A phenylalanine on a helix, beside the edge of a beta sheet, marks this site on the target, a ferrous iron transporter FeoA-like domain-containing protein from Bacillota.

Target sequence: MLNTAMAFEKDFSLRGMIPASMLEAGRPMKIVRIQGRDKTRSFLAGLGFTEGSEVTVVSELAGNVIFKIKDARVALGREMASRILVG

Starting minibinder, 85 residues: SNQEKIRELLKTAVYALSEQDDDFIFANSVILVDENGNLFEVFLTIVAKNGKHTLSIETGLSEEKKKKLEKIFKKEVEKIRKLAQ

Co-folded model of the target and the binder:
């Protein structure tokens, strides 16, 4: 039935996005959203953090999350990293 | 204080730079207070590439105020590097 079929499709629409600051090291993840004002989004985009890009957490160092993105290693402060949502 | 917030931010940057393995970028932001008590955000980037470090900031301040603030960041970095010898 139409409404019953929509119930299981709802499970797909409830798939969460998680902050990159909560990722464990070693697993490549896809950026699905970058939160913040235009300045924040522009700043992160200039570093290679754009929707659709792949990012991997390498390690954490003194309150910073070290990412591998494209051809670079980028250390972001934990709060800044939390604005990057992966899914 | 602004200076204390800048110093704390830069201590972690200097620590990351002292690990000196590969080329990398340190990026973060800090919220500071202007002379009117208004909050503003400053975006910091330090690029470590080919044995060279380049520090820059992005802010909503005028170019004149941005340059003055950037000099403060650079001076604080040098103070921290001297202490870490």
């Amino acid at each position: 039935m139409l409404n019953t079929a929509m119930a299981f499709e709802k499970d797909f629409s409830l798939r969460g996005m998680i902050p990159a600051s909560m990722l464990e090291a070693g697993r490549p993840m896809k950026i699905v959203r970058i939160q913040g004002r235009d300045k924040t989004r522009s700043f992160l985009a200039g570093l290679g953090f754009t929707e659709g890009s792949e990012v991997t957490v390498v390690s954490e160092l003194a309150g910073n999350v070290i990412f591998k993105i494209k051809d670079a290693r980028v250390a972001l402060g934990r709060e800044m990293a939390s604005r990057i949502l992966v899914g | 204080s602004n200076q204390e917030k800048i110093r704390e931010l830069l201590k972690t940057a200097v620590y990351a730079l002292s690990e000196q393995d590969d080329d990398f970028i340190f990026a973060n932001s800090v919220i500071l207070v202007d002379e009117n008590g208004n909050l503003f955000e400053v975006f910091l980037t330090i690029v470590a590439k080919n044995g060279k470090h380049t520090l820059s900031i992005e802010t909503g301040l005028s170019e004149e105020k941005k340059k003055k603030l950037e000099k403060i960041f650079k001076k604080e970095v040098e103070k921290i590097r001297k202490l870490a010898q």

All structures here are modelled, so read every effect on binding as a prediction.

The binder's first strand pairs with the target strand running from Arg73 to Gly77. Its second strand meets the helix carrying target Phe43, and its first helix reaches target Leu61. Each trial makes one replacement in the parent sequence, meaning the best binder so far.

## Trial 1: Asparagine 28 to tyrosine

Q: Binder Asn28, in the first strand, grazes target Phe43, Asn64, Gly77 and Met80. Is a tyrosine variant likely to gain or lose affinity?

A: It is predicted to lose a great deal. Tyr28 rests against target Gly77, and binder Phe26 gains contact with target Ala75. The ring may be too bulky so close to the paired strands.

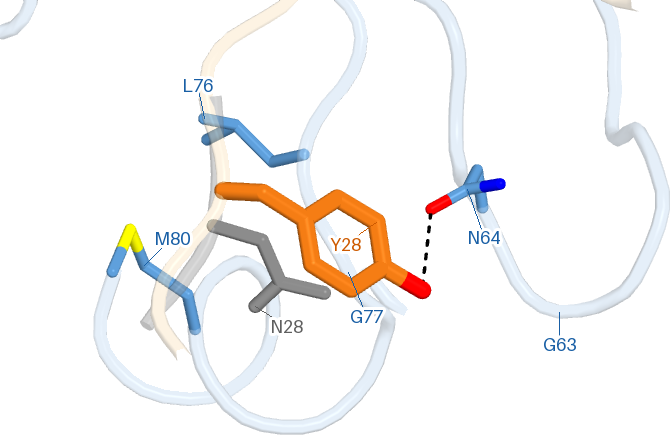
Asparagine 28 to tyrosine, with the old side chain gray, the new one orange, and target Asn64, Leu76, Gly77 and Met80 blue. The close-ups each come from a single predicted structure, whose polar contacts are dashed; some don't hold up in repeat predictions, and the text doesn't count them.

## Trial 2: Serine 29 to valine

Q: Binder Ser29, in the first strand, just reaches target Met80. In the model, does valine tighten or loosen the complex?

A: It loosens the modelled complex sharply. The binder can no longer be placed reliably, so there are no contacts to explain the loss.

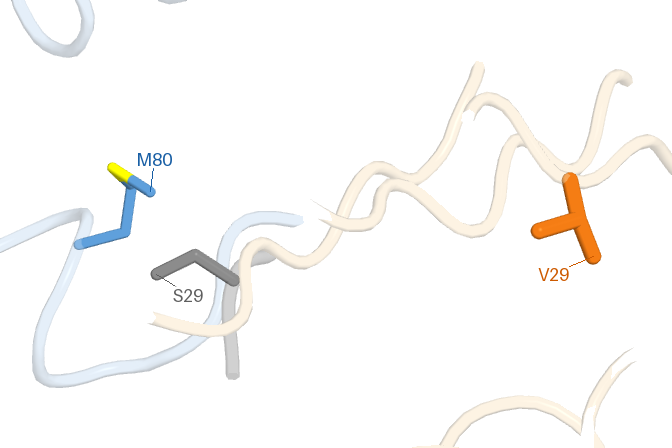
Serine 29 to valine, overlaid on the parent's pose beside target Met80.

## Trial 3: Alanine 27 to tyrosine

Q: Binder Ala27, in the first strand, nestles against target Phe43 and Leu47 and forms backbone hydrogen bonds with target Ala75 and Gly77. Is tyrosine better, worse or a tie?

A: Far worse, by prediction. No dependable binding arrangement emerges. A space that suits a methyl group probably cannot take a large ring without strain.

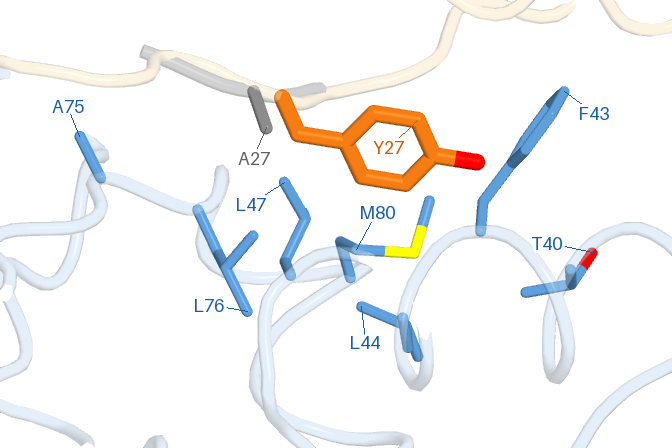
Alanine 27 to tyrosine among target Phe43, Leu44, Leu47, Ala75 and Leu76.

## Trial 4: Glutamate 41 to leucine

Q: Binder Glu41, in the second strand, brushes target Thr40. Is leucine likely to raise or lower affinity?

A: It is expected to lower affinity. Leu41 makes the same faint contact, which leaves the result unexplained. One possibility is that glutamate's negative charge complements target Arg37 and Arg83 from a distance.

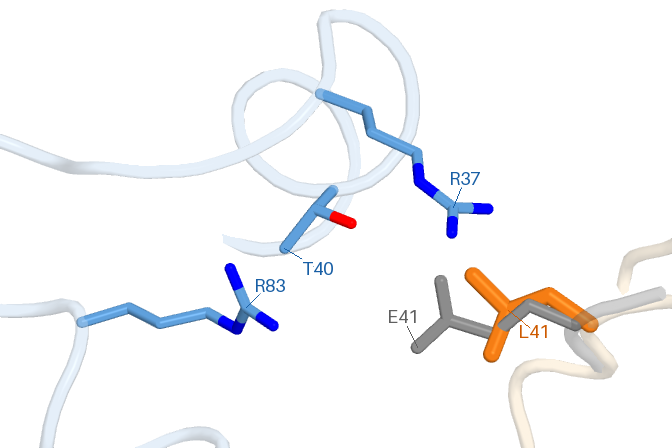
Glutamate 41 to leucine with target Arg37, Thr40 and Arg83.

## Trial 5: Phenylalanine 43 to asparagine

Q: The binder's own Phe43, in the second strand, lies against target Lys39, Thr40, Phe43 and Met80. Does asparagine tighten or loosen the modelled complex?

A: It loosens the modelled complex greatly. Asn43 keeps only the contact with target Phe43. A short, polar amide likely covers this largely nonpolar patch poorly.

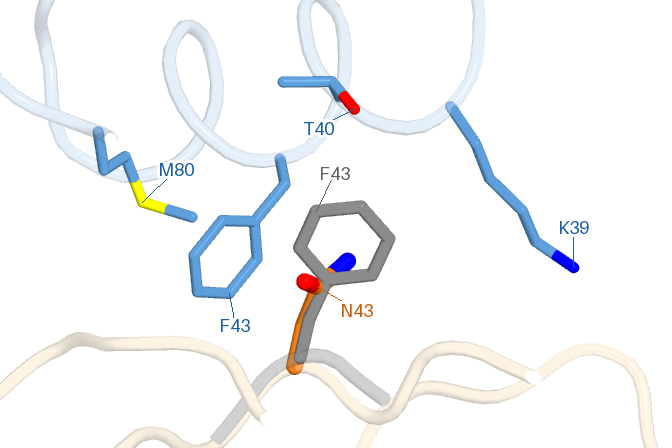
Binder phenylalanine 43 to asparagine, facing target Lys39, Thr40, Phe43 and Met80.

## Trial 6: Aspartate 22 to glycine

Q: Binder Asp22, in the loop before the first strand, forms a salt bridge with target Arg73. Would you tag glycine as better, worse or a tie?

A: Better, in the prediction, and Gly22 joins the parent sequence. It has no lasting contact with the target, so contacts do not account for the gain. Glycine allows unusual backbone angles, and a more relaxed loop may outweigh the lost salt bridge.

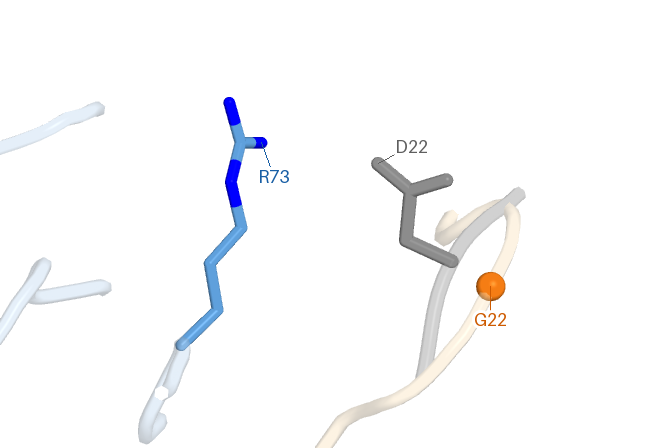
Aspartate 22 to glycine beside target Arg73.

## Trial 7: Isoleucine 25 to tyrosine

Q: Binder Ile25, in the first strand, touches target Val74 while its backbone pairs with target Arg73 and Ala75. Should the tyrosine variant gain or lose affinity?

A: A large loss is predicted. Tyr25 keeps those interactions and also reaches target Ala72, so the contacts reveal no clear cause. A compact aliphatic side chain may fit here better than a long ring with a polar tip.

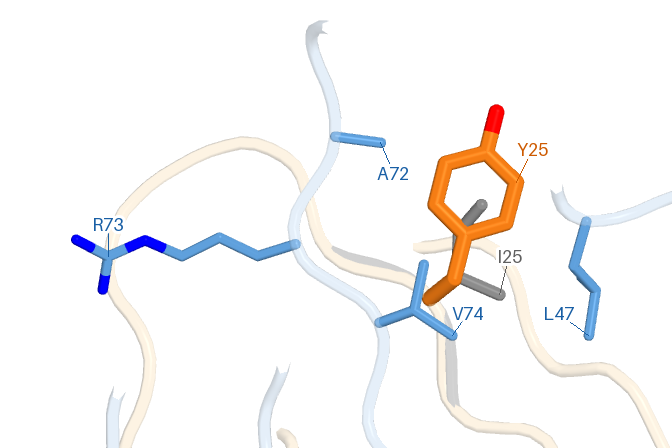
Isoleucine 25 to tyrosine near target Leu47, Ala72, Arg73 and Val74.

## Trial 8: Asparagine 28 to aspartate

Q: Binder Asn28 lightly touches target Phe43, Asn64, Gly77 and Met80. Does aspartate make the computed complex tighter or looser?

A: Neither; the modelled complex is about as stable, and Asn28 stays. Asp28 makes the same light contacts. Set beside the tyrosine result, this suggests that size matters more than charge here.

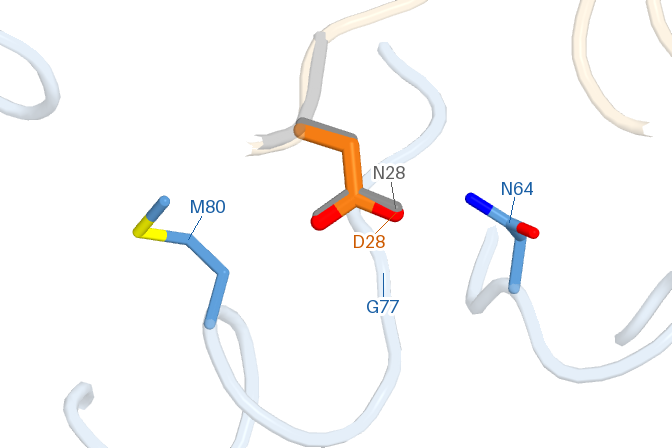
Asparagine 28 to aspartate with target Asn64, Gly77 and Met80.

## Trial 9: Phenylalanine 43 to arginine

Q: Binder Phe43 covers target Lys39, Thr40, Phe43 and Met80. Does arginine rate as better, worse or a tie?

A: Much worse, as computed. Arg43 touches target Phe43 and hydrogen bonds to target Thr40 and the Lys39 backbone, while binder Asn28 gains a hydrogen bond to target Asn64. However, the new positive charge sits near target Arg83. Repulsion and lost nonpolar packing probably outweigh the added bonds.

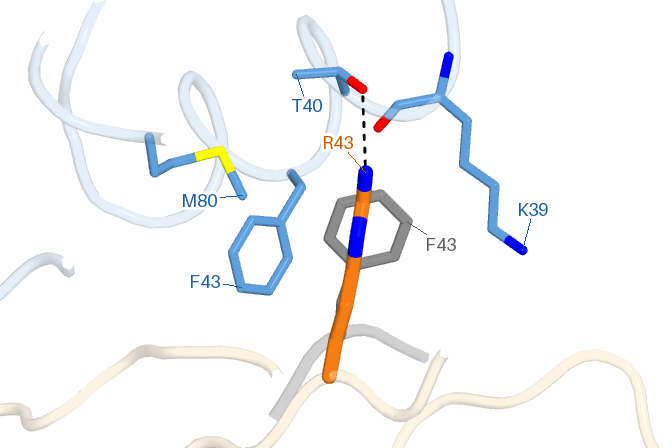
Binder phenylalanine 43 to arginine against target Lys39, Thr40, Phe43 and Met80.

## Trial 10: Phenylalanine 24 to glutamate

Q: Binder Phe24, in the first strand, lies across target Ile66, Arg73 and Ala75. Is affinity likely to rise or fall with glutamate?

A: Predicted affinity falls steeply. Glu24 retains only the packing against target Arg73, with no salt bridge, although binder Ala27 picks up a backbone hydrogen bond to target Gly77. The ring's value probably lies in covering the nonpolar face of the target's sheet.

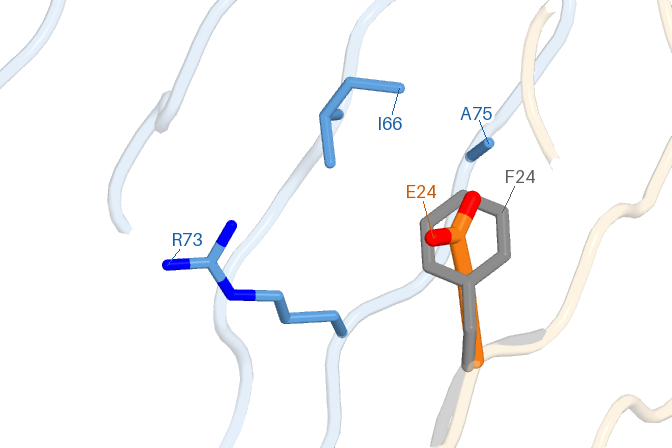
Phenylalanine 24 to glutamate over target Ile66, Arg73 and Ala75.

## Trial 11: Alanine 27 to serine

Q: Binder Ala27 contacts target Phe43 and Leu47 and pairs with the backbone of target Ala75. In the model, does serine tighten or loosen the complex?

A: It loosens the modelled complex severely, leaving the binder's placement uncertain. Serine adds only a hydroxyl, but burying that polar group among hydrophobic side chains is likely costly.

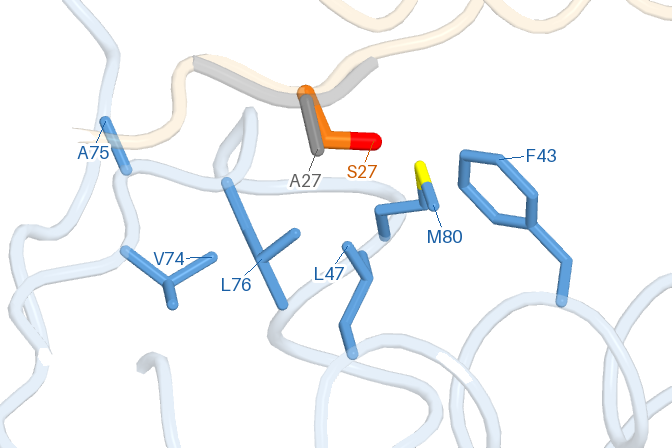
Alanine 27 to serine among target Phe43, Leu47, Ala75 and Leu76.

## Trial 12: Phenylalanine 43 to valine

Q: Binder Phe43 spans target Lys39, Thr40, Phe43 and Met80. Which tag fits valine: better, worse or tie?

A: Worse, by a wide predicted margin. Val43 holds target Phe43 and Met80 but loses Lys39 and Thr40, while binder Asn28 gains a hydrogen bond to target Asn64. Together with asparagine and arginine, valine suggests that this position needs both nonpolar character and the reach of a ring.

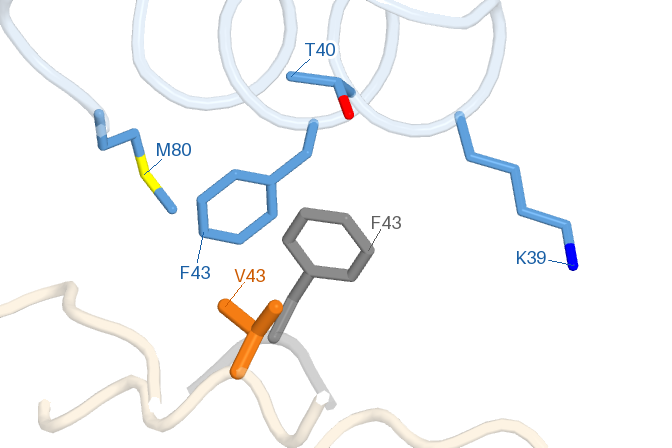
Binder phenylalanine 43 to valine with target Lys39, Thr40, Phe43 and Met80.

## Trial 13: Asparagine 28 to tyrosine, with Gly22

Q: Binder Asn28 still skims target Phe43, Asn64, Gly77 and Met80. With Gly22 in the parent sequence, is the tyrosine variant likely to gain or lose affinity?

A: It is again predicted to lose heavily. Tyr28 leans on target Gly77 as before, and the altered loop apparently offers no relief for its bulk.

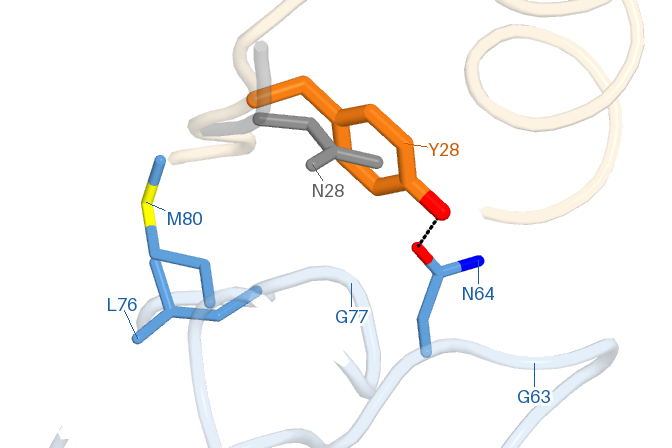
Asparagine 28 to tyrosine near target Asn64, Leu76, Gly77 and Met80.

## Trial 14: Alanine 27 to tyrosine, with Gly22

Q: Binder Ala27 sits against target Phe43 and Leu47, its backbone bonded to target Ala75. In the current parent sequence, does tyrosine tighten or loosen the modelled complex?

A: The modelled complex is much looser. This time Tyr27 can be placed, keeping alanine's contacts and adding target Leu44, Leu76 and Met80. Binder Ile25 also gains contact with target Leu47, and binder Phe26 with target Ala75. These additions may reflect crowding. Taken with serine, the result suggests a space for something both small and nonpolar.

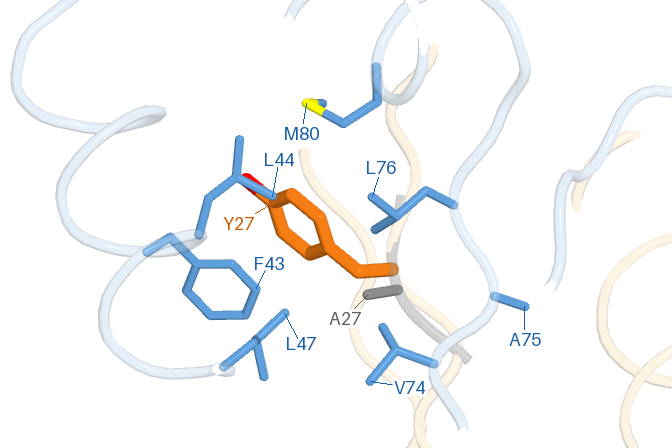
Alanine 27 to tyrosine amid target Phe43, Leu44, Leu47, Leu76 and Met80.

## Trial 15: Glutamine 20 to asparagine

Q: Binder Gln20, in the loop after the first helix, makes glancing contact with target Leu61, Ile66 and Arg73. Is asparagine better, worse or a tie?

A: A predicted tie, so Gln20 stays. Asn20 hydrogen bonds to target Arg73, but such a bond may add little where water competes for both partners.

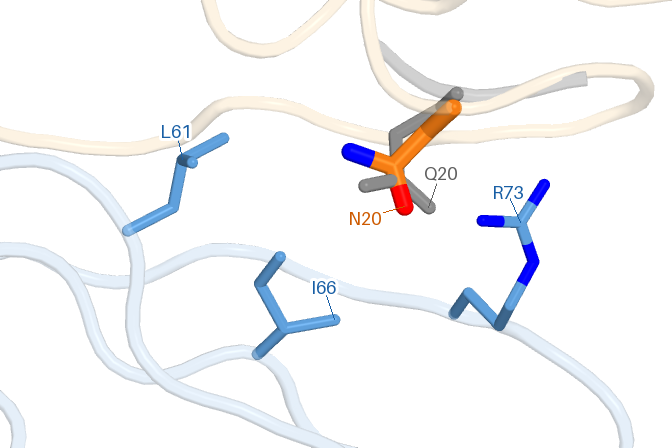
Glutamine 20 to asparagine beside target Leu61, Ile66 and Arg73.

## Trial 16: Alanine 16 to valine

Q: Binder Ala16, in the first helix, scarcely reaches target Leu61. Is the valine variant likely to gain or lose affinity?

A: It is predicted to gain affinity, and Val16 enters the parent sequence. Valine settles against target Leu61, its extra methyl groups probably filling a gap beside that hydrophobic side chain.

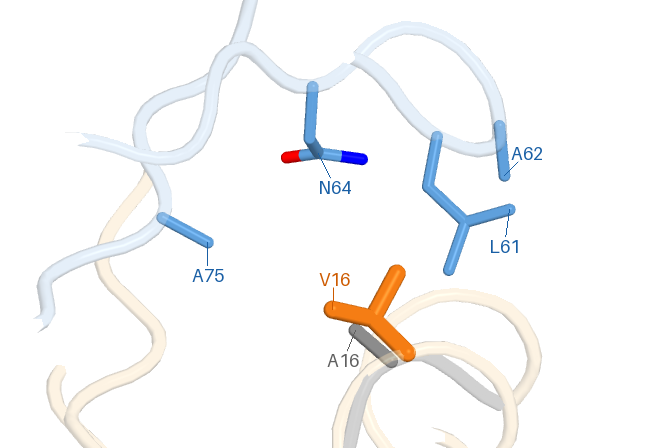
Alanine 16 to valine with target Leu61, Ala62, Asn64 and Ala75.

## What the predictions favor

The best design combines aspartate 22 to glycine with alanine 16 to valine. It is predicted to bind far better than the start, and its interface is modelled with confidence.

Final sequence: SNQEKIRELLKTAVYVLSEQDGDFIFANSVILVDENGNLFEVFLTIVAKNGKHTLSIETGLSEEKKKKLEKIFKKEVEKIRKLAQ

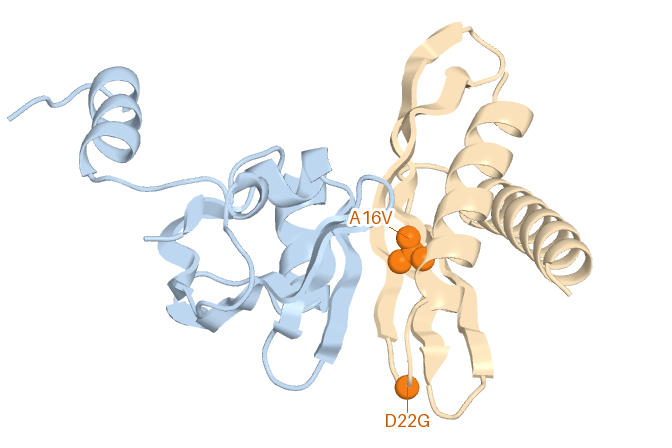
The final complex, with the target pale blue, the binder pale orange and the replacements at binder positions 16 and 22 as orange spheres.

The predictions favor a binder that extends the target's sheet, with the backbones of binder Ile25 and Ala27 bonded to target Arg73 and Ala75. Nonpolar side chains of matching size surround this pairing. Binder Phe24 covers target Ile66, Arg73 and Ala75, binder Ile25 meets target Val74, and the small binder Ala27 fits against target Phe43 and Leu47. On the second strand, the ring of binder Phe43 spans target Lys39, Thr40, Phe43 and Met80.

At the rim, binder Tyr15, Val16 and Glu19 gather around target Leu61, with valine preferred to alanine at position 16. In the loop, glycine is favored over aspartate at position 22, while binder Gln20 hydrogen bonds to target Arg73, and binder Asp21 and Asp23 engage it through backbone hydrogen bonds. Asparagine at binder position 20 and aspartate at 28 are tolerated.

The models argue against tyrosine at binder positions 25, 27 and 28, serine at 27, glutamate at 24, and smaller or positively charged side chains at 43. They also prefer binder Ser29 to valine and Glu41 to leucine. Added contacts alone are a poor guide, because predicted binding appears to depend on each side chain suiting the size and polarity of its place on the target.